Scientist: The target is a PKD domain-containing protein from Cytophagales, possibly just one domain of it: MHKRYLSFLLILTGLQACEPYNLQRNTFKVCEKPSATIAYIAEGLTVEFYLTGEKGEIGSVGWDLGDGQNRVGKRFVYGYQKAGTYTVSILMANSCNDVVKASTQITVKP

The starting design is a 65-residue minibinder: DEQRRLIELLIRSQMRQPDPFVERFLRRFEQSDEADEDNVRMIRQYRRYIRRRYIFIIIIILLLL

Here is the predicted structure of the unmutated complex.
Amino acid sequence: MHKRYLSFLLILTGLQACEPYNLQRNTFKVCEKPSATIAYIAEGLTVEFYLTGEKGEIGSVGWDLGDGQNRVGKRFVYGYQKAGTYTVSILMANSCNDVVKASTQITVKP
Amino acid sequence: DEQRRLIELLIRSQMRQPDPFVERFLRRFEQSDEADEDNVRMIRQYRRYIRRRYIFIIIIILLLL
């Protein structure tokens, strides 16, 4: 009857692995998925990144700048080390743990 | 503060629904020059938890074979 004991242990372990924080509901909030478009102004190797067309709840924004570096925030200035084409990606999160992705390619010239 | 909030939200999202894109972001964040040590530690704790859970599942599968 080892099979039935193993099944009980699996069920109990599964309950412990379930974290209740993902069940936090914003009972007084309507969580709208974030949406925005990547925008930038490039001047040589220096690029000012920001968002346009913002919709929904945008709590936190993470940026993958395509060169191995990350930034956090909705607007910042970044200096690339080399000219080239970079794939810039963002993660937009709201208070309900909705995560929306967007990406674009930029070309940076000396 | 904003960096911590982002990392917490991403980890919670990964626990609910794993996404390779989010995992890549977290990995690159650990190597980023703006990463705060406390937030890097949080990502590492998350990875240890996932690794332990994965190993445990494999052991259970092997016991069921």

How does it sit?

Colleague: Every structure and binding outcome here is computed, not measured. On binder helix 1, L6 lies against target S60, V61 and V72, and L10 against target L91 and V99. Helix 2 puts F21, V22 and F25 on target L91. Salt bridges join binder D19 to target K101, binder R24 and R28 to target D64, and binder D33 and E34 to target R71. This design is the reference until a mutant improves on it.

Scientist: What does R5F/R16E/I60L in the binder do to binding?

Colleague: Predicted binding is essentially unchanged. F5 settles against target G59, S60, N94 and S95, but binder M15 leaves target Y21 and other helix 1 contacts lapse, perhaps cancelling the gain.

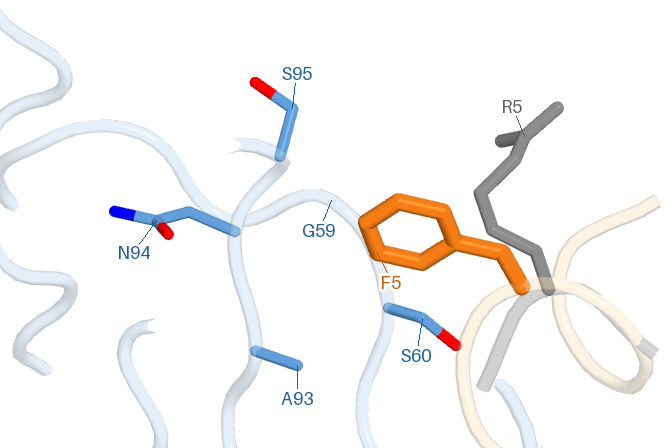
R5F beside target G59, S60 and A93 to S95, with the old side chain gray, the new one orange and target residues blue. Throughout, dashed lines are the polar contacts of just the one model drawn; some don't hold up in repeat predictions, and the text doesn't count them.

Scientist: Which way does affinity move with S32L/E34R/R53P?

Colleague: Downward, in the prediction. L32 loses serine's hydrogen bond to the target N70 backbone, and R34 replaces a salt bridge to target R71 with like charges. Either could hurt, as could proline within helix 3.

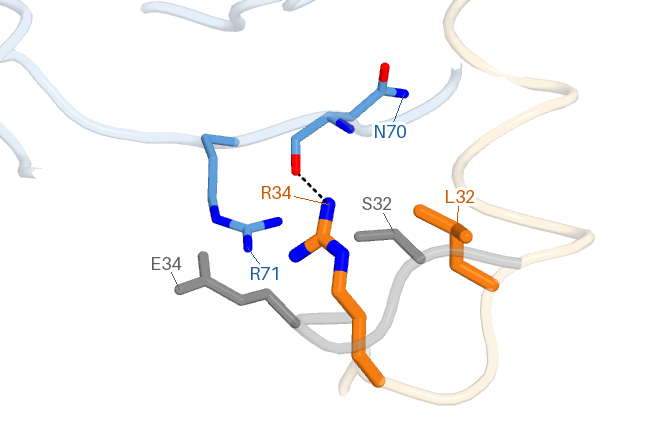
E34R and S32L near target N70 and R71, with the old binder overlaid on the new pose.

Scientist: Is binding stronger or weaker for L6N/F21E/I50R?

Colleague: Weaker, as modelled, and the mutant cannot be placed reliably. Making L6 and F21 polar plausibly costs hydrophobic packing, though the changes cannot be separated.

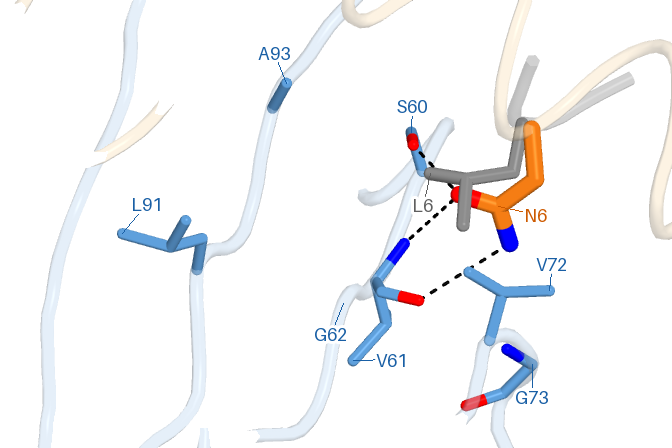
L6N among target S60, V61, G62, V72 and L91.

Scientist: Would S13M/D19R/Y49D tighten or loosen the grip?

Colleague: Neither is expected. M13 rests on target V99, and R19 trades the salt bridge with target K101 for a hydrogen bond to the target V99 backbone. The binder shifts, bringing its R24 near the like charge of target K101, so gains and losses may balance.

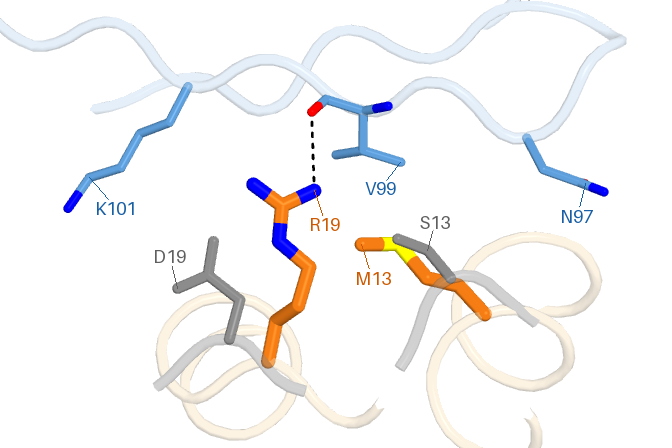
S13M and D19R with target N97, V99 and K101.

Scientist: What consequence does R24N/S32R/L64Y have?

Colleague: Computed binding weakens. No dependable pose emerges, but the changes remove the side chains that bonded to target D64 and N70, which may be the cost.

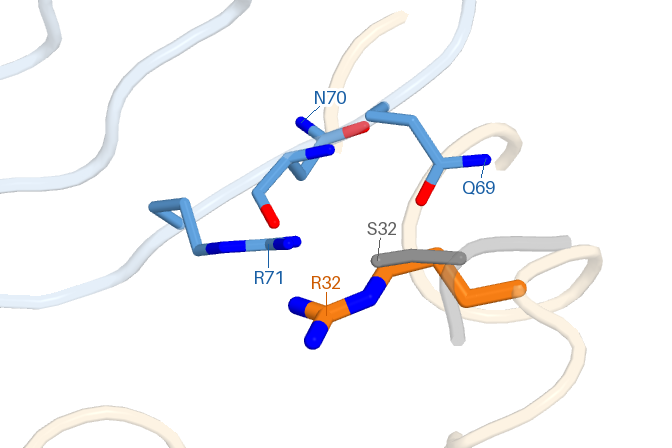
S32R near target Q69, N70 and R71, with the mutant overlaid on the reference pose.

Scientist: Where does affinity go with L6F/S13A/F29L?

Colleague: Predicted affinity rises, and this mutant becomes the reference. F6 keeps leucine's partners and adds target G62, L91, M92 and A93, suggesting that a broad ring suits this strand surface. A13 meets target N97 and L29 meets target V72, whose backbone now hydrogen-bonds to binder Q3. Binder D19 loses its salt bridge. No change can take sole credit.

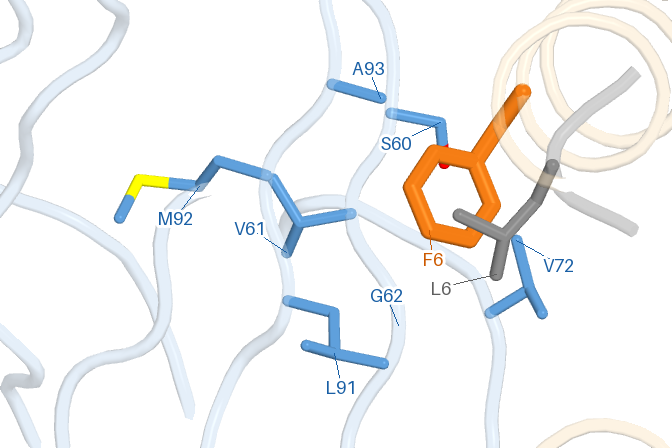
L6F with target S60 to G62, V72 and L91 to A93.

Scientist: Stronger or weaker for Q17N/F21E?

Colleague: Neither; it is modelled as about equal. E21 forms a salt bridge with target K101, possibly compensating as both it and binder V22 lose target L91. Position 17 has no lasting target contact either way.

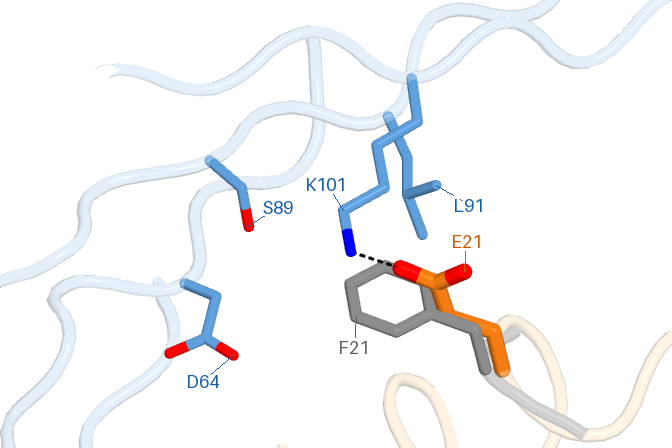
F21E with target D64, S89, L91 and K101.

Scientist: Would L9M/R28G/E34G tighten or loosen the hold?

Colleague: Tighten it, by prediction, so these changes join the reference. M9 keeps leucine's contacts with target A93 to S95. The glycines give up salt bridges to target D64 and R71, while binder L29 reaches target R71, and binder S32 and D33 hydrogen-bond to target N70 and Q69. Removing long side chains may let this stretch settle closer.

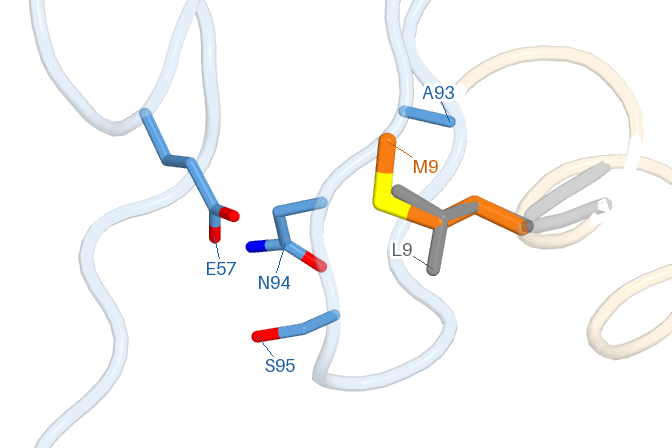
L9M near target E57 and A93 to S95, with the old binder overlaid on the new pose.

Scientist: How does I11M/F21E/F56A affect binding?

Colleague: Computed binding becomes much weaker. M11 loses isoleucine's contact with target Y21, E21 again exchanges target L91 for a salt bridge, and binder Q3 loses its hydrogen bond. F56 has no steady partner to lose. Since F21E is tolerated on the previous reference, I11M is a suspect, though the combination may matter.

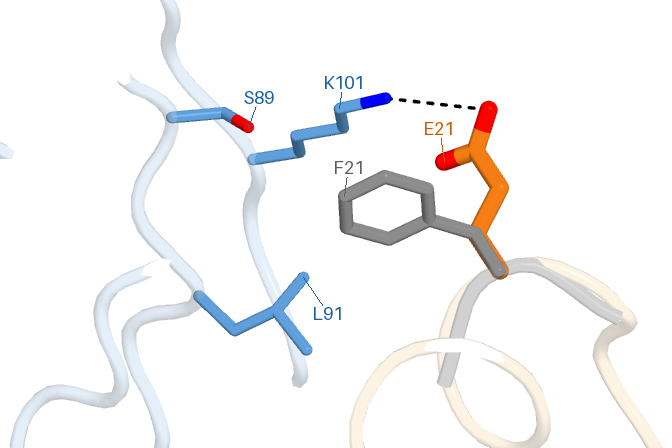
F21E beside target S89, L91 and K101.

Scientist: Which direction does affinity take with I50M/L65Q?

Colleague: Upward, as computed, making this the reference. Neither position steadily touches the target before or after, so the contacts leave the gain unexplained.

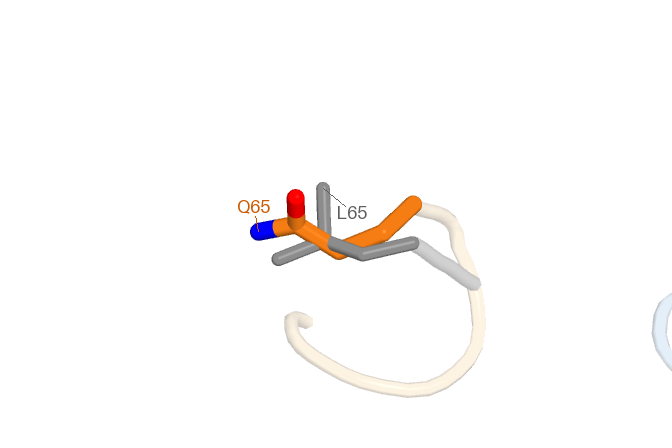
L65Q, with the old binder overlaid on the new pose and no target residue near enough to draw.

Scientist: Pick a word for Q17N/I58S/I60A: stronger or weaker?

Colleague: Neither; predicted binding is similar. In the current reference, binder I60 leans on target I11. Alanine drops that contact, which seems dispensable, and the other positions stay off the interface.

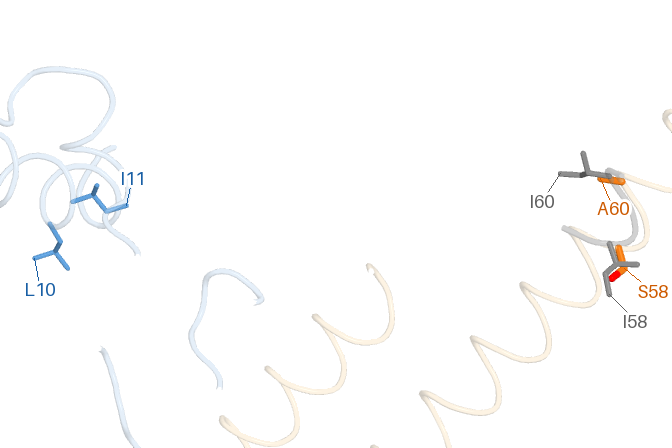
I60A and I58S with target L10 and I11.

Scientist: Does I11M/V40A/I59S tighten or loosen the grip?

Colleague: It is predicted to loosen it greatly. M11 again leaves target Y21, and the binder shifts, losing the Q3 hydrogen bond and I7 packing at target V72. Branched isoleucine may help seat helix 1, although A40 and S59, both off the interface, could affect the fold.

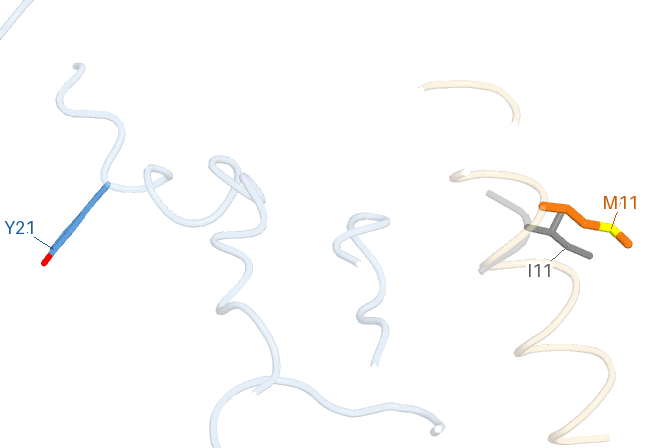
Binder change I11M beside target Y21.

Scientist: What happens to binding with Q31K/D36S/I60A?

Colleague: It becomes far weaker in the model. Helix 1 loses contacts with target V72, M92 and S95. Yet positions 31 and 36 have no steady target partners, and losing target I11 through I60A is tolerated in another mutant, so the local contacts offer no clear cause.

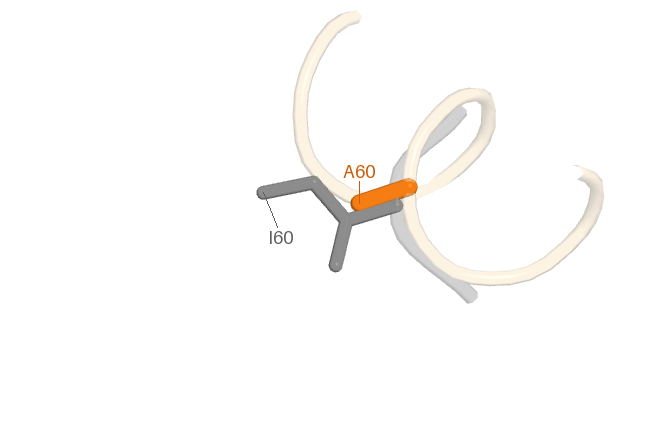
I60A, with the old binder overlaid on the new pose and no target residue within drawing range.

Scientist: Which way does E37P/D38E/F56A move affinity?

Colleague: Predicted affinity stays about where it is. A56 gives up the ring's contact with target I11, again suggesting that helix 3 packing there matters little. Positions 37 and 38 remain outside the interface.

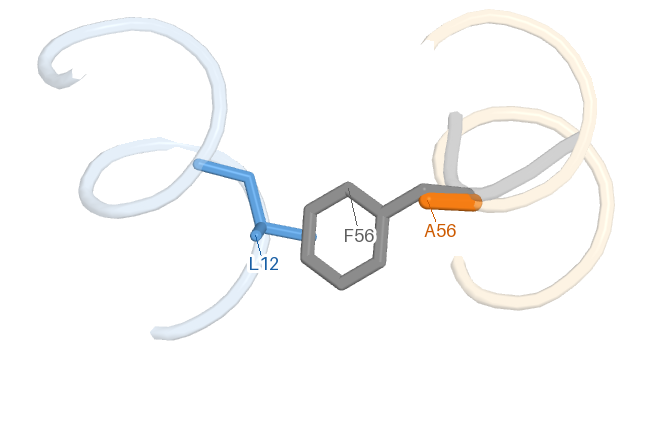
F56A near target L12, with the old binder overlaid on the new pose.

Scientist: Is G28T/Y49I/L64T stronger or weaker?

Colleague: Much weaker, by prediction. Glycine only grazes target N70, whereas threonine presses against target G68 and N70. The binder moves, and helix 1 loses contacts with target V72 and M92. A side chain here may interfere with seating, though the helix 3 changes could contribute indirectly.

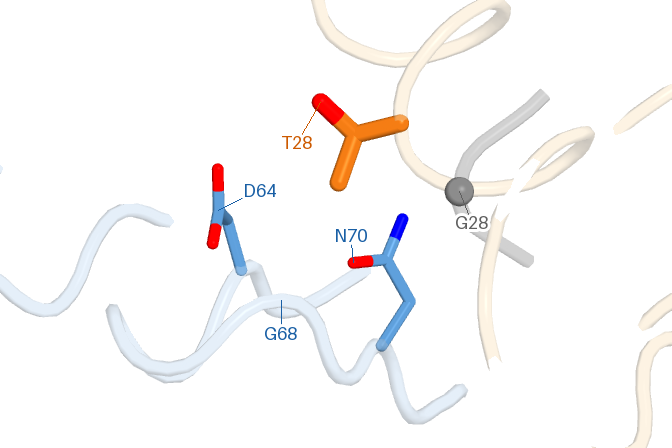
G28T with target D64, G68 and N70.

Scientist: Would E2K/F25K/D33Q tighten or loosen the hold?

Colleague: Loosen it sharply, as modelled. K25 gains a salt bridge to target D64 but abandons target G62 and W63, which the ring covers in the reference. Q33 loses target Q69, and K2 meets target V72 in a shifted pose. The new charge pair apparently cannot repay these losses.

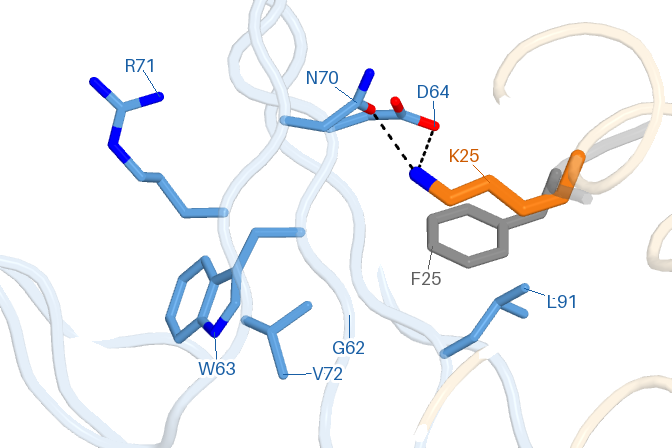
F25K among target G62 to D64, N70 to V72 and L91.

Scientist: What does R16Y/F25L/Y49F do to binding?

Colleague: Predicted binding falls steeply, with no trustworthy pose to inspect. In the reference, R16 touches target N97 and F25 spans target G62, W63, N70 and L91. Together with the lysine mutant, this suggests that position 25 needs a ring as well as hydrophobicity, but neither mutant isolates it.

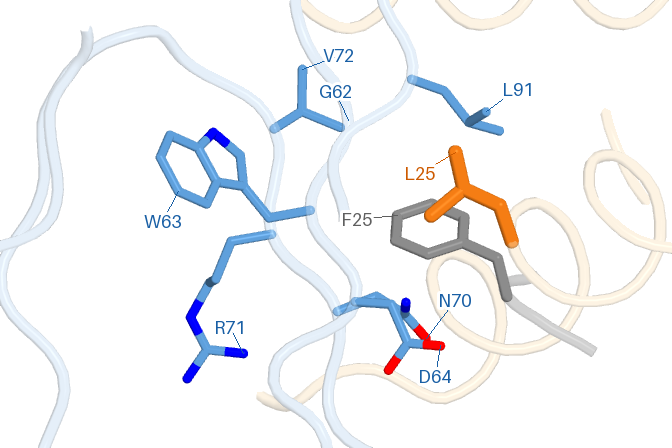
F25L among target G62 to D64, N70 to V72 and L91.

Scientist: Which design comes out best overall?

Colleague: The one carrying L6F/L9M/S13A/R28G/F29L/E34G/I50M/L65Q, predicted to bind far better than the start, with a confidently modelled interface: DEQRRFIEMLIRAQMRQPDPFVERFLRGLEQSDGADEDNVRMIRQYRRYMRRRYIFIIIIILLLQ

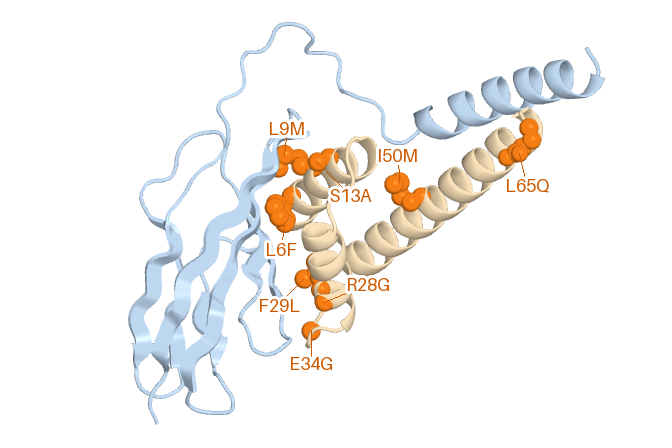
The final complex, with the target pale blue, the binder pale orange and side chains that differ from the start as orange spheres.

Scientist: So what does this target want from a binder?

Colleague: The predictions favor hydrophobic cover over its strands around target G62, V72 and L91, centered on aromatic rings at binder positions 6 and 25 and flanked by aliphatic M9, L10, V22 and L29. They also favor isoleucine at binder position 11 against target Y21, glycine at binder position 28, and hydrogen bonds from binder Q3, S32 and D33 to target V72, N70 and Q69, respectively. Packing on target I11 appears optional, as do several starting salt bridges.

They argue against a small polar residue at binder position 6, methionine at 11, losing the ring at 25, bulk at 32, and positive charge facing target R71. Because the changes come in groups, each of these preferences remains an inference.